Engineer: How does a small protein grip a surface where oily side chains lie among lysines and arginines? The target is the protein component of ribonuclease P from Bacteroidota: MVDGFTFSHSERLKFRKQIETLFQQGEAFSVYPFRVVHCIAQQGTEKDAPVRAGFSVPKKKMRHAHQRNRIKRLLREAWRHRKHEVYPTVPPTLQLHIFFIFTGREIPDWPATQKAMSKIIHNLQLLKYPQDGTAG

Our starting binder has 72 residues: QSPSEENFIFTIGLMALRYSYRELAASEEATAEKLEKQRERIDSLIEHYENGDLDEFNFNSDNPYYPDVEFQ

Modelled complex:
Amino acid sequence: MVDGFTFSHSERLKFRKQIETLFQQGEAFSVYPFRVVHCIAQQGTEKDAPVRAGFSVPKKKMRHAHQRNRIKRLLREAWRHRKHEVYPTVPPTLQLHIFFIFTGREIPDWPATQKAMSKIIHNLQLLKYPQDGTAG
Amino acid sequence: QSPSEENFIFTIGLMALRYSYRELAASEEATAEKLEKQRERIDSLIEHYENGDLDEFNFNSDNPYYPDVEFQ
């Protein structure tokens, strides 16, 4: 029997309340030219990376797709070089979700991107995690 | 997709739509119509996640306030 396939009315209401809280209470900081939004999730039963990331460039900031792709590539490469420095800070029962948003006015060069990422890594290493693993 | 992967995609999508909504709401370009459209996308994301068909949600949009998202 597939009882977990159908959501009850109370389950939907509880889930919607949890989403409303997450929507209003998401943690964020800015390191020019990026804004970094993050939240803590529970690891599932399958082993996965301690940290998962999404990268974004709003169309309002960069009209042309090749500009947006260039910025996302720079961010992705800078994150790839440094993400292992955040991994030990995440408890094994939890997963950190990170959303990078470009907020600048021009395409950063590689040194500027690396400098911003260094500050971002430092901030991420200072995050506090719940002790009892009830998050998520 | 695994439940962990679906949760990751959902949380990133929600954060993207939240950012878009706040940017629009703070802009001089805000209208009731534009804000309602953004709210409808948030509702659609939530419904897709609840129904287990998040892979059918379109994360790309020609809306200038919606960020172009790449998942890792």

Analyst: It must cover the oily parts while accommodating the charges. All structures and outcomes here are computed, with no experiment behind them.

Engineer: Is the binder mutant M15L with E47W an upgrade?

Analyst: No, a large predicted downgrade. M15, in helix 1, lies against target V37, H38 and F99, while E47, in helix 2, only grazes target R16. The mutant has no reliable placement; branched leucine may fit less well than flexible methionine.

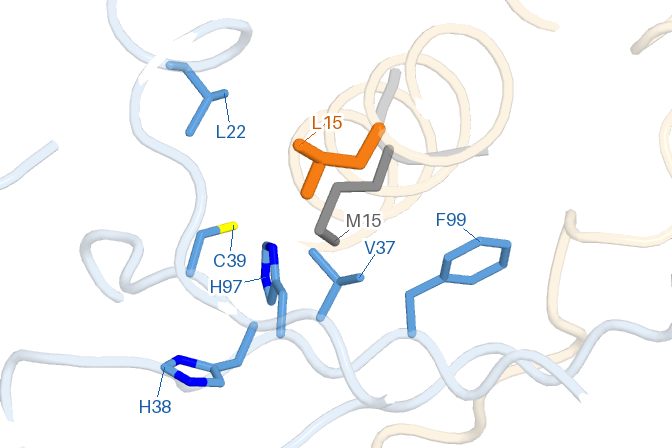
M15L overlaid on the earlier pose near target V37, H38 and F99, with old side chains gray, new ones orange and target residues blue. These views use one predicted model apiece and draw its polar contacts as dashes; the description keeps to bonds found in a majority of the models.

Engineer: Is A16I with Y19W an improvement or a regression?

Analyst: A severe predicted regression. In helix 1, A16 meets target F99 and Y19 meets target I101. Both grow, perhaps crowding the interface, and the binder's position becomes uncertain.

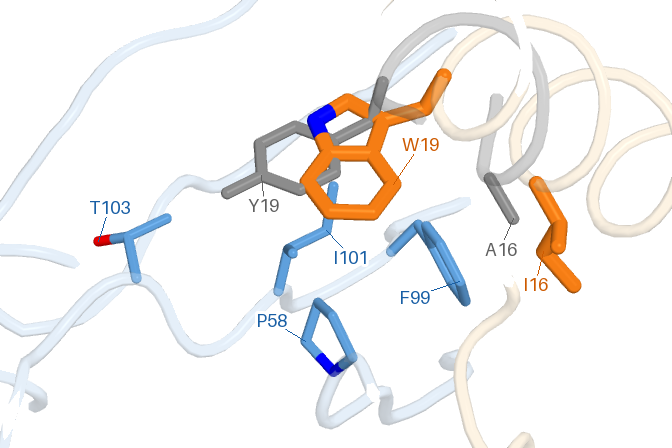
A16I and Y19W near target F99 and I101.

Engineer: What do Y19F and E29H do?

Analyst: Predicted binding becomes much weaker, without a dependable pose. Y19 loses its hydroxyl, and loop residue E29 loses the charge that pairs with target K60. Either could matter.

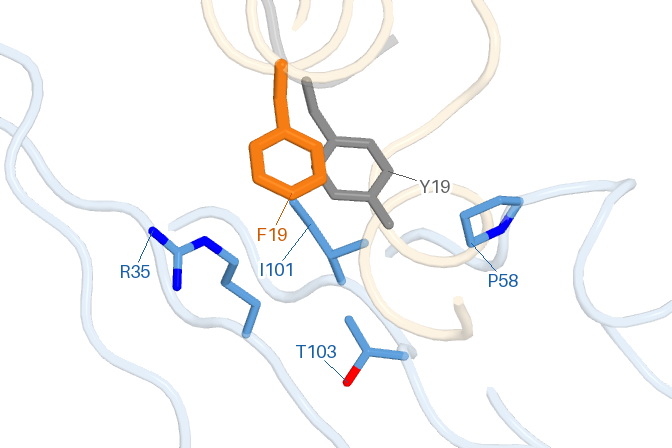
Y19F overlaid on the earlier pose near target P58 and I101.

Engineer: Are P64Q and D68I tolerated?

Analyst: No, predicted affinity falls sharply and docking is unresolved. Loop residue P64 only skims the target, but D68, on the binder's strand, forms salt bridges with target R68 and K72 that isoleucine cannot make.

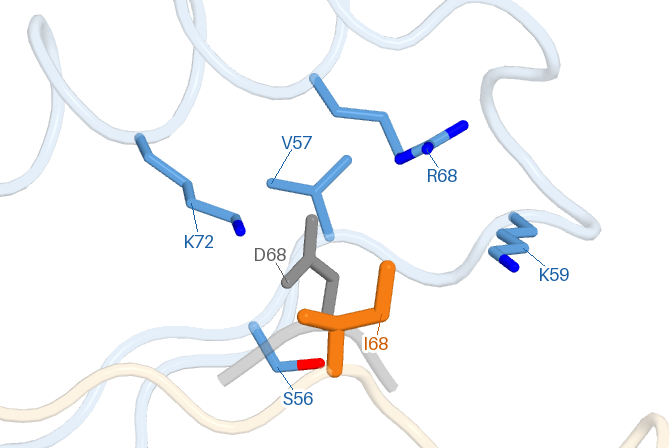
D68I near target R68 and K72.

Engineer: Would F8R with E29K be an upgrade?

Analyst: No, a predicted downgrade, with no trustworthy pose. F8, in helix 1, rests against target R52, A53 and H97. The edits put positive charges where target R52 and K60 could repel them.

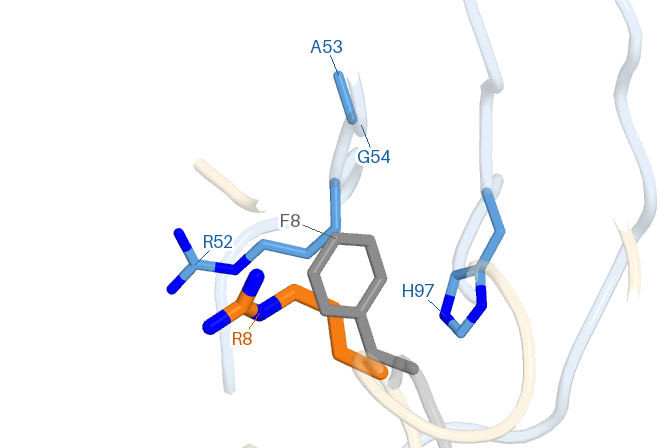
F8R near target R52, A53 and H97.

Engineer: Do R22F and Y66G improve or worsen binding?

Analyst: They improve predicted binding, and both enter the current lead. In helix 1, R22 brushes target F23 and Q24, whereas F22 finds no lasting partner. Loop residue Y66 has none either, but G66 makes a backbone hydrogen bond with target K59, perhaps through glycine's flexibility. The pose shifts too, drawing the strand's D68 and E70 against the target while binder T11 loses its contacts, so neither edit earns sole credit.

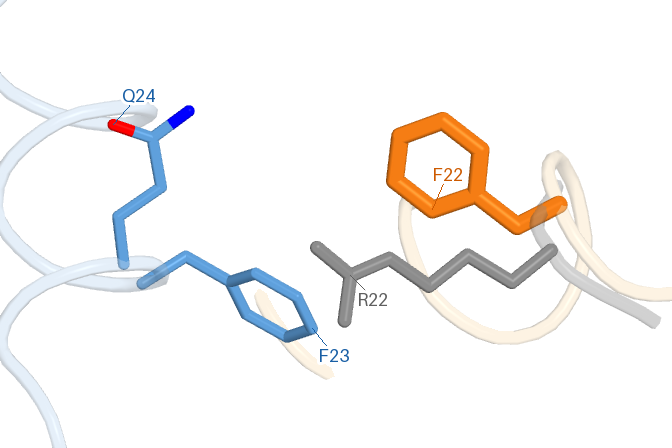
R22F near target F23 and Q24.

Engineer: What follows from E5I and Y19L?

Analyst: Weaker predicted binding than the current lead. In helix 1, position 5 trades its salt bridge with target R52 for packing against target D48 and R52. L19 hardly reaches target I101, and G66's backbone bond disappears.

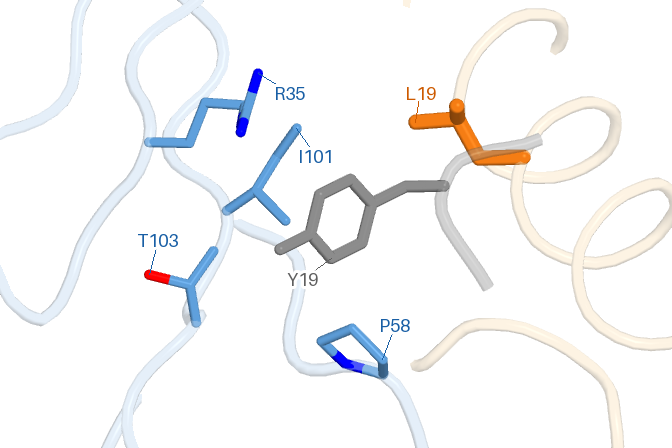
Y19L near target P58 and I101.

Engineer: Does affinity hold with A16L and Y19I?

Analyst: No, it is predicted to drop. L16 still meets target F99, but I19 leaves target I101 and merely skims target R35 and V37. The binder shifts, losing G66's bond and M15's contact with target F99.

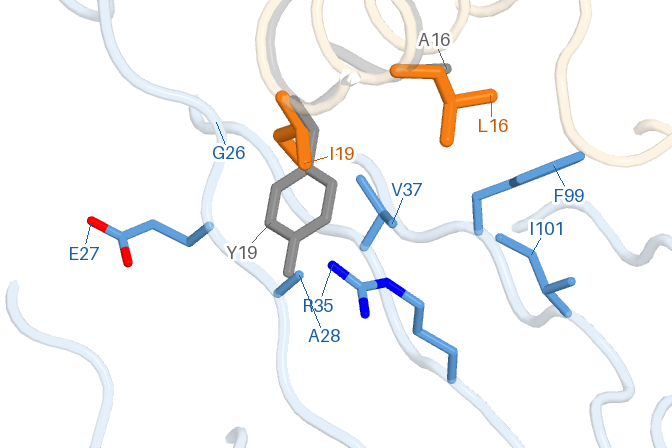
A16L and Y19I, with the old binder overlaid on the new pose, near target V37, F99 and I101.

Engineer: Is D43M with S61T a step up?

Analyst: No, a predicted step down. In helix 2, D43 has no stable partner and M43 just grazes target R12 and R16. Loop residue T61 keeps serine's backbone bond to target K59, and helix 1 gains contact with target F23. The contacts don't explain the loss.

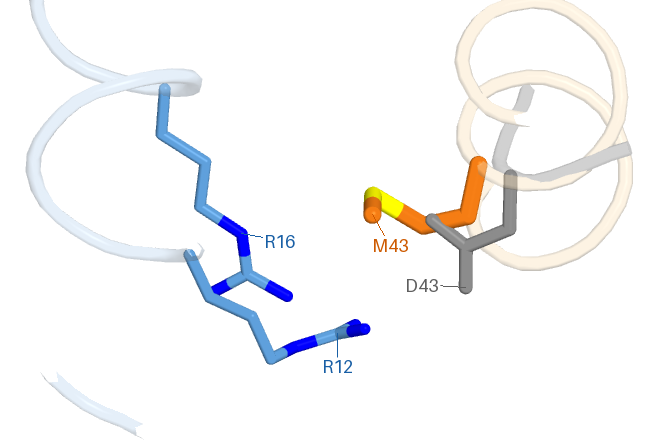
D43M near target R12 and R16.

Engineer: Are I12G and I46R an improvement or a regression?

Analyst: A large predicted regression, with no settled pose. Binder I12 covers target F99, and I46, in helix 2, covers target I19. Glycine removes an oily side chain and can loosen a helix, while arginine brings charge to a nonpolar contact.

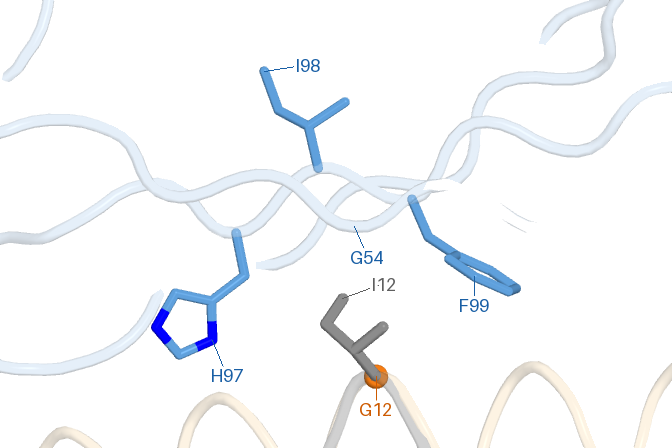
I12G overlaid on the earlier pose near target G54 and F99.

Engineer: How do M15F and D68V affect binding?

Analyst: It is predicted to weaken greatly, leaving the placement unclear. A rigid ring may not fit where M15 meets target V37, C39 and F99. Valine cannot replace D68's salt bridges with target R68 and K72.

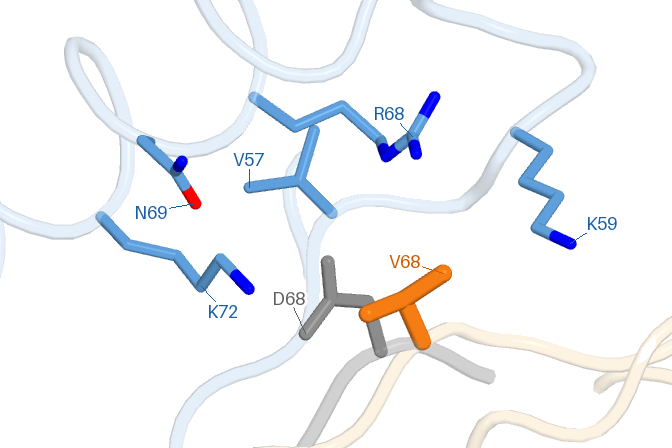
D68V near target V57, R68 and K72.

Engineer: Are R18F and V69I tolerated?

Analyst: Yes, predicted affinity even improves, and both join the current lead. In helix 1, R18 only brushes target I19 and F23, whereas F18 settles against target F15, R16 and I19. A ring plausibly suits this oily patch with its positive rim. Binder L14, Y19 and F22 also gain contacts. On the strand, I69 touches as lightly as valine, though its contribution isn't isolated.

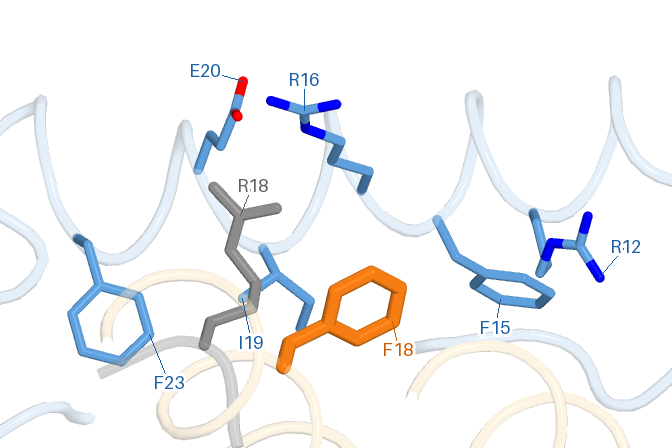
R18F near target F15, R16 and I19.

Engineer: Does S27Q with D68V upgrade the current lead?

Analyst: No, it is a steep predicted downgrade, without a credible pose. Loop residue S27 only grazes target K60. Every mutant replacing D68 with an oily residue fares very badly, suggesting its charge matters, though each carries another edit.

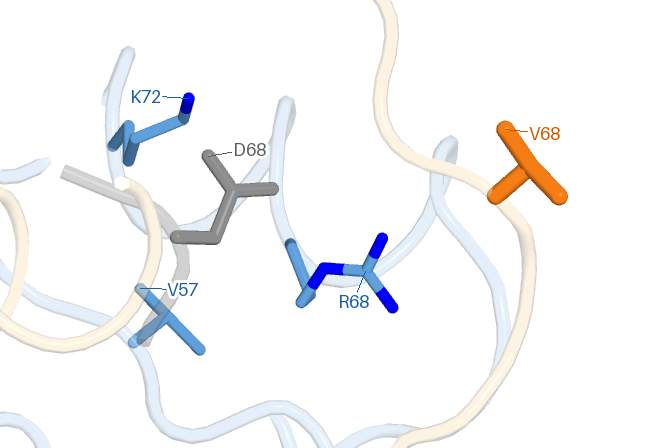
D68V overlaid on the earlier pose near target V57, R68 and K72.

Engineer: Is F8D with E70L better or worse?

Analyst: Far worse, by prediction. D8 forms a salt bridge with target R52, but sits near negative target D48 and gives up the ring's contacts with target A53 and H97. Binder E5 loses its own bridge. On the strand, L70 keeps the backbone bond to target F55 but forfeits glutamate's bridge to target R76.

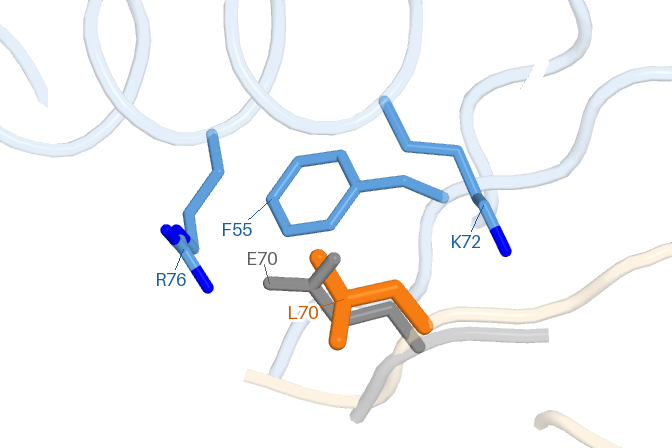
E70L near target F55, K72 and R76.

Engineer: What is the consequence of N58D and Y65D?

Analyst: Predicted binding weakens. Neither loop position holds the target beforehand, and afterwards only D65 brushes target K60. Binder F18, F22 and D43 lose contacts with target R16, E20 and R12, respectively. Extra negative charge is evidently no guarantee.

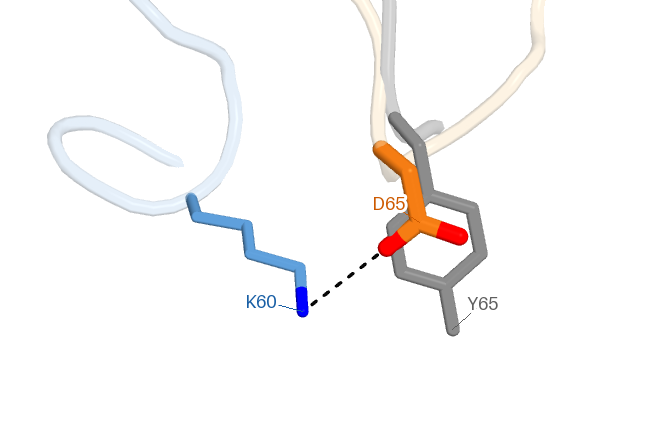
Y65D near target K60.

Engineer: Can the binder take A16L and D62E without loss?

Analyst: No, predicted affinity plunges and the pose is uncertain. Loop residue D62, lightly touching target K59, lengthens, as does A16 against target F99. Every mutant enlarging A16 loses ground, so space there may be limited.

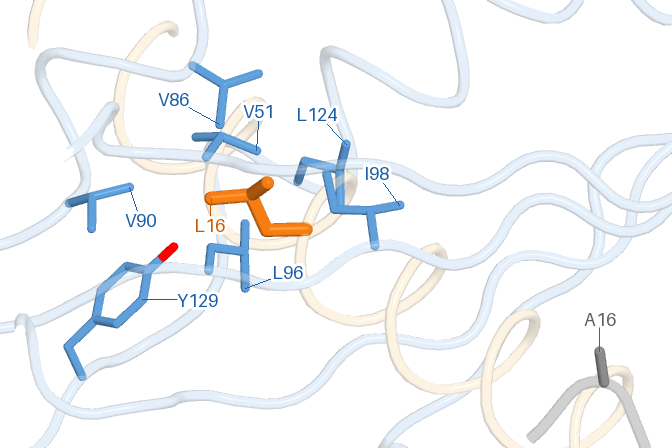
A16L overlaid on the earlier pose, with target V51, L96 and I98 among the residues drawn.

Engineer: Is E29A with D62Y an upgrade?

Analyst: No, a major predicted downgrade, with no convincing placement. Both loop acids go, yet they only skim target K60 and K59 in the current lead. Such light contacts don't explain the size of the loss.

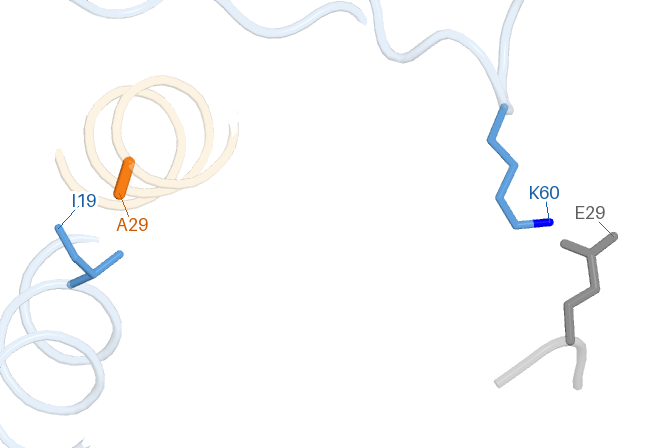
E29A overlaid on the earlier pose near target K60.

Engineer: Do F10V and L14A bring improvement or regression?

Analyst: A predicted regression. In helix 1, V10 reaches target F15, where F10 has no consistent contact. But A14 keeps only target I19, while leucine also covers target F15, so alanine may be too short.

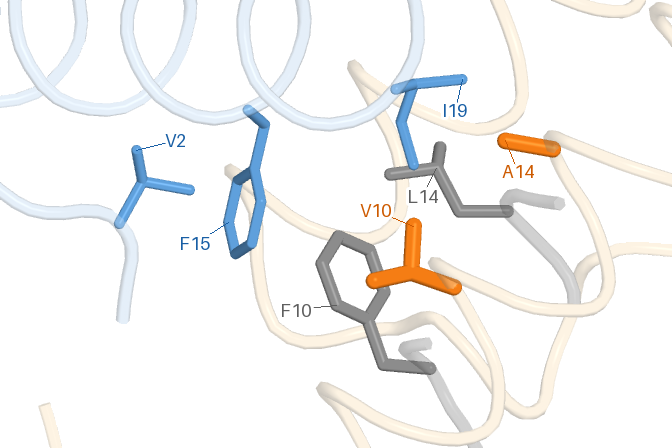
F10V and L14A near target F15 and I19.

Engineer: Which design is best overall?

Analyst: The one carrying R22F, Y66G, R18F and V69I, predicted to bind far better than the start, with a confidently modelled interface: QSPSEENFIFTIGLMALFYSYFELAASEEATAEKLEKQRERIDSLIEHYENGDLDEFNFNSDNPYGPDIEFQ

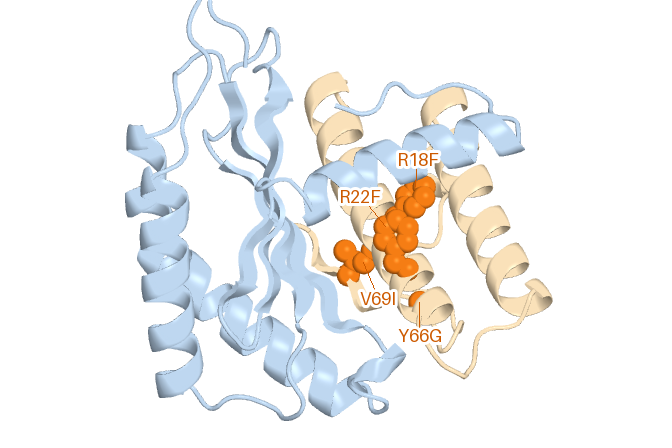
The final complex, with the target pale blue, the binder pale orange and side chains differing from the start as orange spheres.

Engineer: What does this target want from a binder?

Analyst: The predictions favor an oily helix alongside an acidic strand, though paired edits make each preference an inference. On the helix, they favor F8 against target R52, A53 and H97; I12, flexible M15 and small A16 around target F99; L14 and aromatic F18 over target F15 and I19; and Y19 against target F23, P58 and I101.

On the strand, they favor backbone pairing with target A53, F55 and V57, with D68 bridging to target R68 and K72, and E70 to target R76. Just before it, G66 bonds to the backbone of target K59.

They disfavor removing those strand acids or the loop acids E29 and D62, putting charge at binder position 8, enlarging A16, shrinking I12 or L14, and replacing M15 or Y19.